# Designing a minibinder against an ATPase from Paenibacillus swuensis

The surface that the binder covers on this Paenibacillus swuensis ATPase is formed by a helical stretch, several strands and the loops beside them. It mixes aromatic and aliphatic side chains with acidic and other polar groups. All structures and outcomes described here are computed predictions, and none has been measured.

Target sequence: MPREVVIMRRFQAPRELVFKAWTDPENIGKWWGPTGFTTTTHHRDVRTGGSWRYVMHGPDGVDYDNLIEYVEIASPNRLVYKHGTGAENDPHQFHVTVTFAEVDGQTNLTLRTLFNTAEQRKMVVEQFGAIEGGKQTLNRLAEYLEHNA

Starting binder, 94 residues: MTAEERLRARQIAAAANALEQLEKAFEAFVERHGGRPTPEVRRARRTLRLFRAAAREVMDAPPDEDDAVFQRKYRRFTRLKHQLLKLLGESYPN

Modelled complex:
């Protein structure tokens, strides 16, 4: 049973702009999340060793506590962070690696999510629709870049 | 089969799968809390009861039920599923 979800997407933008959209503290919340989700930020410090603590508001009215802890911010190539709820000893925290490859002035983005167990991967894929949700998030990023970058 | 009939069949299967998975996840959650009736466990247990009932309403829906009525049951099930997952400490992946 796999422990990873890997989503790949090409963007019609230079990787510097795509990377900035992921790391710009003023704008990341404008595109972040699957269709219909919004965010409210409690604290955001987008740097290696910093964190982003926020609430994600689902279209069905359910609110999710979120904590992202930045492990590596290597502009314009690579972004690594841990993602969870912020609970002490969070058993469901997962690791995300985003890579930004330049191809013909555009960006091939790879979003790689590593879960602690295959069972956790199965839960989020089957019950949260993590693969479709991730694709929706990247669609929102594409829309953001078309109108705001 | 029509697109609506295919969707309903997938939704019924999804409800059954969710019920099985979240029952197991709830057991693990209680174990992580030492089996104690903490406020977190009590809230998750109440939500589990509502989720279980909603999942069964979807699975047991009459075969000729009006689609709008069925979809309302499915939306309620989905909302309760997400509430329970949140209480069990799952992060919504982006």
């Amino acid at each position: 049973m796999p422990r990873e979800v890997v989503i790949m997407r090409r963007f019609q933008a230079p990787r510097e702009l795509v990377f900035k959209a992921w790391t710009d503290p003023e704008n990341i919340g404008k595109w972040w999340g699957p269709t219909g989700f919004t965010t409210t930020t409690h604290h955001r410090d987008v740097r290696t060793g910093g964190s982003w603590r926020y609430v994600m508001h689902g279209p069905d009215g359910v609110d999710y506590d979120n904590l992202i802890e930045y492990v590596e911010i290597a502009s314009p190539n690579r972004l690594v962070y841990k993602h969870g709820t912020g609970a002490e000893n969070d058993p469901h925290q997962f690791h995300v690696t985003v890579t930004f490859a330049e191809v013909d002035g555009q960006t091939n983005l790879t979003l790689r999510t590593l879960f602690n167990t295959a069972e956790q991967r199965k839960m989020v894929v089957e019950q949260f629709g993590a693969i479709e949700g991730g694709k929706q998030t990247l669609n929102r990023l594409a829309e953001y870049l078309e109108h705001n970058a | 089969m029509t697109a609506e009939e295919r969707l309903r069949a997938r939704q019924i299967a999804a409800a059954a799968n969710a019920l099985e998975q979240l029952e197991k996840a709830f057991e693990a959650f209680v174990e992580r809390h030492g089996g104690r009736p903490t406020p977190e466990v009590r809230r998750a247990r109440r939500t589990l009861r509502l989720f279980r009932a909603a999942a069964r309403e979807v699975m047991d829906a009459p075969p000729d039920e009006d689609d709008a009525v069925f979809q309302r049951k499915y939306r309620r099930f989905t909302r309760l599923k997400h509430q329970l997952l949140k209480l069990l400490g799952e992060s919504y992946p982006n």

The binder's first and third helices meet the target helix that carries M123, E126, Q127 and F128. The third also reaches target D60, D63 and Y64, while the binder's C-terminal tail lies among target P34, F37, H92 and F128. Each mutant is made from the best design so far, called the parent.

1. The first mutant is R79Y/Y92V. In the parent, R79 of the third helix hydrogen-bonds to the backbone of target D60, and Y92 in the tail rests against target P34, F37, Y64 and F128. Predicted binding is far weaker than the parent's, and no reliable complex emerges. Losing the tyrosine's broad contact may be responsible, but the two mutations cannot be separated.

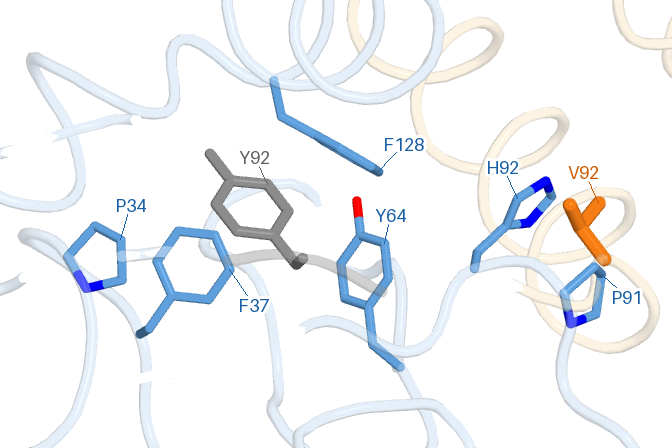
Y92V overlaid on the parent's pose near target P34, F37, Y64 and F128, with the old side chain gray, the new one orange and target residues blue. Each close-up shows one of several predicted models, with close polar atoms joined by dashes; the discussion ignores those that don't recur across predictions.

2. T78H/K86Y changes the third helix, where T78 grazes target D60, and K86 lies against target D63 and Y64 and hydrogen-bonds to the D63 backbone. After these mutations, the binder is expected to bind far more loosely. Its placement is uncertain, so contacts cannot show which new ring is at fault.

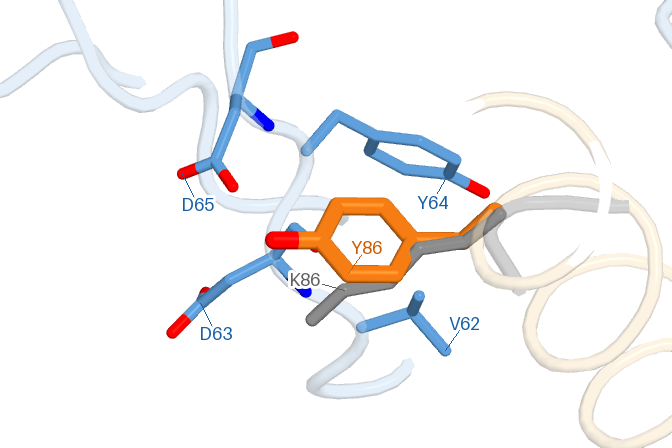
K86Y overlaid on the parent's pose beside target V62, D63, Y64 and D65.

3. R32F replaces an arginine in the first helix that leans on target P91. The prediction is a much worse binder, with no dependable bound arrangement. Phenylalanine can generally stack against proline, so this contact offers no clear explanation.

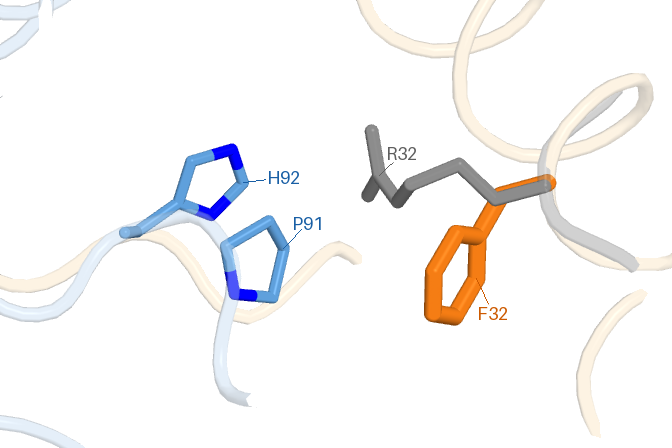
R32F overlaid on the parent's pose near target P91 and H92.

4. K86A trims to a methyl group the lysine that meets target D63 and Y64. The computed consequence for complex formation is a large loss, and the binder has no well-defined position. This parent may depend on the lysine's hydrogen bond or its charge near the acidic D63.

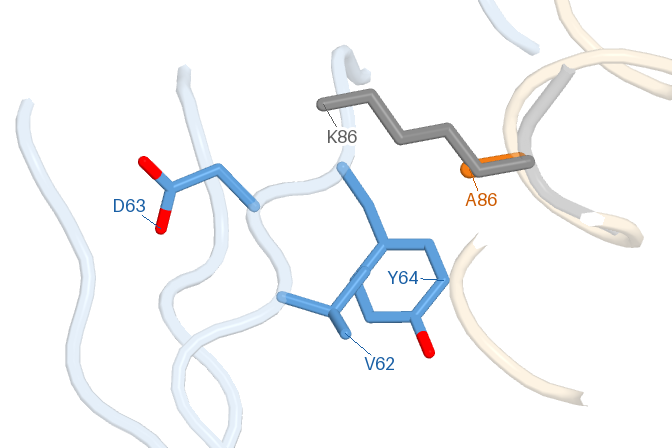
K86A overlaid on the parent's pose beside target V62, D63 and Y64.

5. K81E reverses the charge of a third-helix lysine that lies along target Q127 and hydrogen-bonds to its backbone. Against the parent, modelled binding is far weaker, with no trustworthy structure for the complex. Glutamate cannot donate that hydrogen bond, and nearby target E126 may repel it.

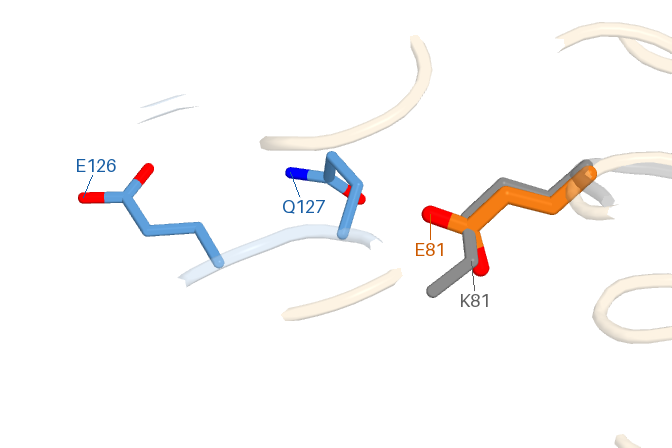
K81E overlaid on the parent's pose next to target E126 and Q127.

6. Y92T/N94F alters the tail. Y92 contacts target P34, F37, Y64 and F128, while N94 touches target W32 and shares a backbone hydrogen bond with target G134. After both mutations, the binder is predicted to bind tighter, and it becomes the parent. T92 keeps Y64 and F128, and binder F94 takes over P34 and F37. The new ring probably covers what the tyrosine vacates, although neither mutation is tested alone.

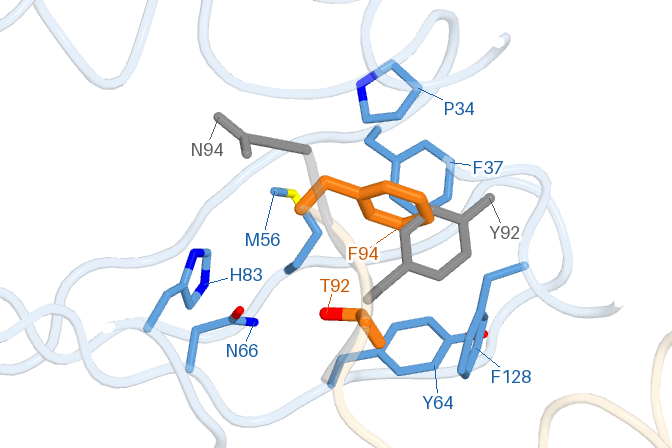
Y92T/N94F among target P34, F37, Y64 and F128.

7. K86A is now made in the new parent, whose lysine also contacts target D63 and Y64. The result is a better predicted binder, and the mutation is carried forward. A86 retains Y64; elsewhere, binder Q21 gains contact with target M123 and binder H82 leaves target F128. The rebuilt tail may have made the lysine dispensable. The same mutation can thus have opposite effects in different parents.

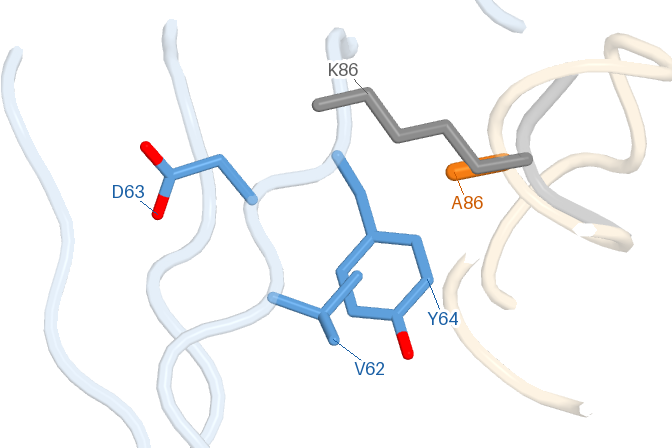
K86A beside target V62, D63 and Y64.

8. A18Y/E90T enlarges a first-helix alanine that just reaches target Q127, and shortens a tail glutamate that hydrogen-bonds to target H92 and touches target F128. The predicted effect on complex formation is a large loss, leaving no credible binding geometry. Crowding at position 18 or lost reach at position 90 could each contribute.

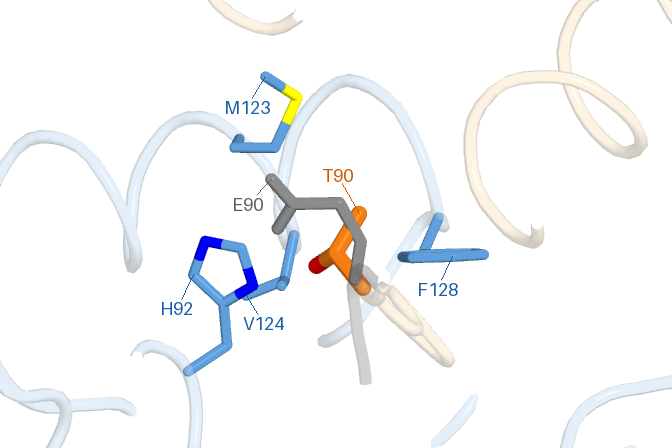
E90T overlaid on the parent's pose near target H92, M123, V124 and F128.

9. Q21N/F94L changes the first helix and the tail. Q21 contacts target M123 and hydrogen-bonds to target E126 and Q127, while binder F94 now rests on target P34 and G133. Computed binding is far weaker than the parent's. N21 scarcely reaches its partners, L94 shifts to target F94, L111 and T137, and binder K81 loses a hydrogen bond to Q127. Either smaller side chain may be unable to hold its original site.

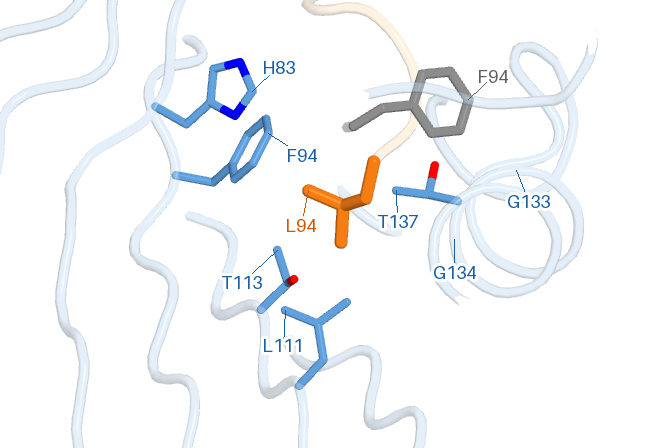
F94L among target F94, L111, G133 and T137.

10. A25Q/K81R lengthens two helical residues: A25, which brushes target M123, and K81, which now hydrogen-bonds to both the backbone and side chain of target Q127. After these mutations, the binder is expected to bind much more loosely. R81 loses the backbone bond, Q25 only skims target H92, and binder L22 leaves M123. Added bulk at either position may unsettle the helices on the target.

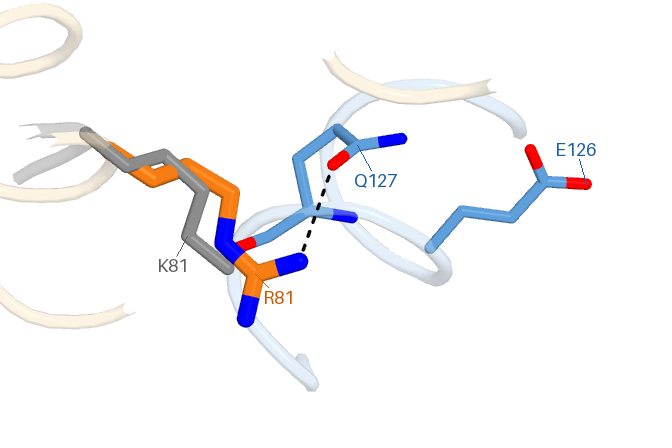
K81R next to target E126 and Q127.

11. E90D removes one methylene from the glutamate that contacts target H92 and F128. The model yields a worse binder. D90 keeps the hydrogen bond to H92 but loses F128, and binder S91, T92 and P93 lose contact with target G84, Y64 and V124, respectively. Since the charge is unchanged, reach appears to matter here.

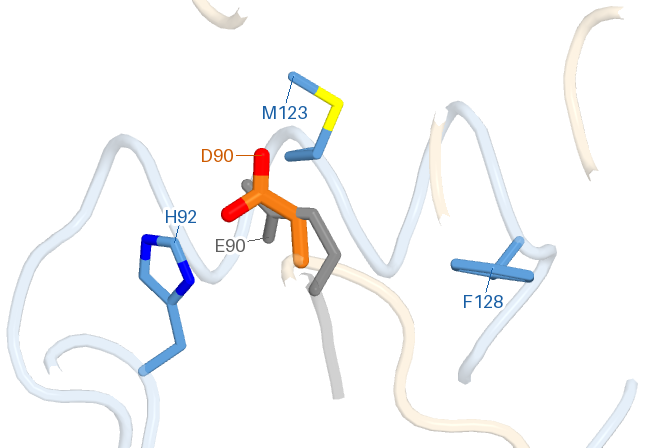
E90D near target H92, M123 and F128.

12. P93V replaces the tail proline that nestles against target V124, F128 and A130. For complex formation, the prediction is a large loss. V93 lies instead against target N66, H83, G84, T85 and F94, and the first helix gives up contacts with target P91, M123 and E126. Proline's constrained backbone probably sets the tail's path and helps position the whole binder.

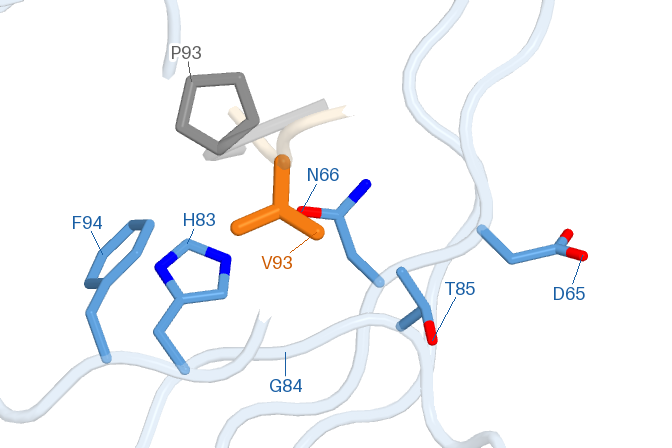
P93V near target N66, H83, G84, T85 and F94, with the parent overlaid on the mutant's pose.

13. T92I removes the hydroxyl from a threonine that touches target Y64 and F128 and hydrogen-bonds to target N66. Predicted binding is about equivalent to that of the parent, which is retained. I92 keeps both aromatic neighbours without the hydrogen bond, so extra nonpolar contact may offset the lost polar one.

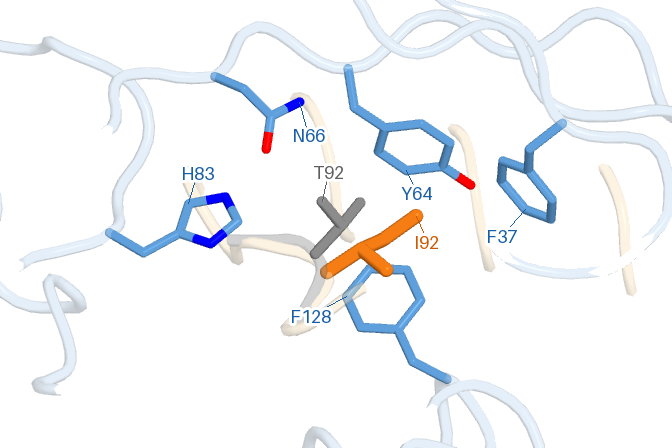
T92I among target F37, Y64, N66, H83 and F128.

14. G89T adds a side chain to a tail glycine whose backbone hydrogen-bonds to target H92. After this mutation, the binder is predicted to bind more loosely. T89 touches target A87 and loses that bond, while binder S91 shifts from target G84 to H92. A branched residue may resist the backbone shape that glycine allows.

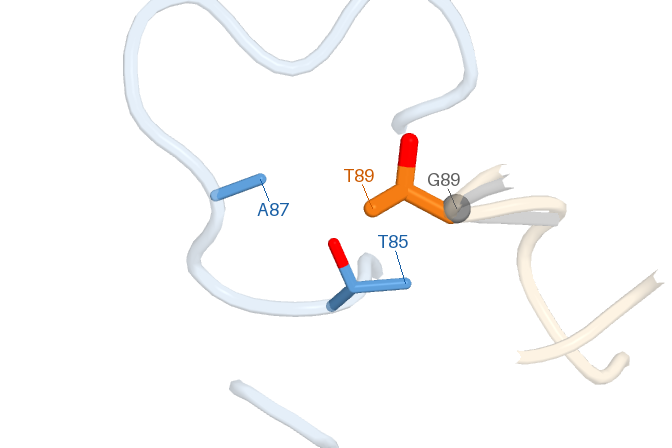
G89T beside target T85 and A87.

15. H82K replaces a third-helix histidine that hydrogen-bonds to target D60 and sits against target V62. The computed result is a far worse binder. K82 makes only glancing contact with target D60, V62 and Y64. A positive charge near an aspartate apparently cannot substitute for a compact ring that supplies both a hydrogen bond and packing.

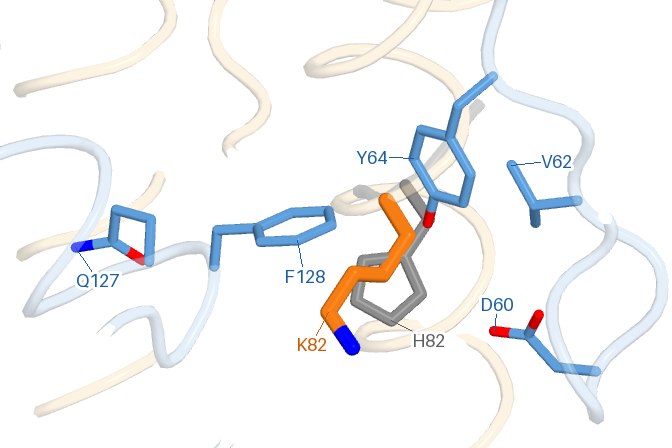
H82K near target D60, V62 and Y64.

16. E90Y puts an aromatic ring in place of the glutamate that contacts target H92 and F128. The predicted consequence for complex formation is a gain, and the mutation is kept. Y90 gives up the hydrogen bond to H92 but lies against target H92, M123, V124 and F128. Binder T92 also trades F128 for target M56 and adds a backbone hydrogen bond to target N66. Covering this largely nonpolar patch seems worth more than the lost bond, consistent with the result for the shorter aspartate.

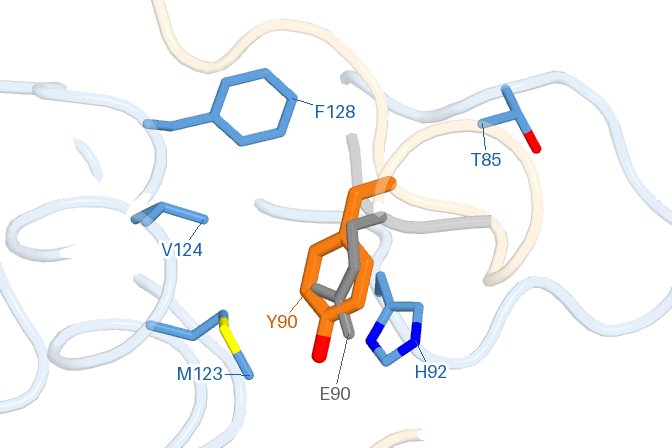
E90Y among target H92, M123, V124 and F128.

The best design is mutant 16, which carries K86A/E90Y/Y92T/N94F. It is predicted to bind far better than the starting design, and its interface is modelled with confidence.

Final sequence: MTAEERLRARQIAAAANALEQLEKAFEAFVERHGGRPTPEVRRARRTLRLFRAAAREVMDAPPDEDDAVFQRKYRRFTRLKHQLLALLGYSTPF

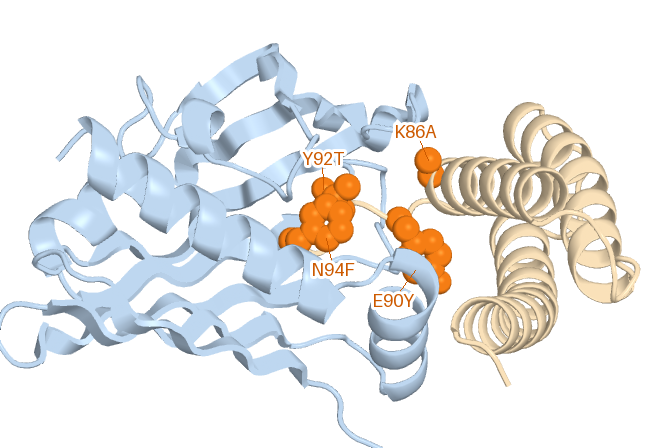
The whole final complex, with the target pale blue, the binder pale orange and the side chains of K86A/E90Y/Y92T/N94F as orange spheres.

The predictions favor a binder whose tail covers the target's nonpolar patches. Position 90 suits a large aromatic residue spanning target H92, M123, V124 and F128. Phenylalanine at position 94, against target P34 and F37, is favored in combination with threonine at 92, where isoleucine serves about as well. Binder G89 and P93 appear to shape the tail, and alanine at 86 is favored only once positions 92 and 94 have changed.

On the helices, the predictions favor keeping lysine at 81 for target Q127, histidine at 82 for target D60 and V62, and arginine at 32 beside target P91. Binder N17, Q21, L22 and L85 complete the contact with the target helix, though none is tested alone. The changes to avoid are an acid at 81, lysine at 82, phenylalanine at 32, a shorter side chain at 90, and branched replacements for the tail's glycine and proline.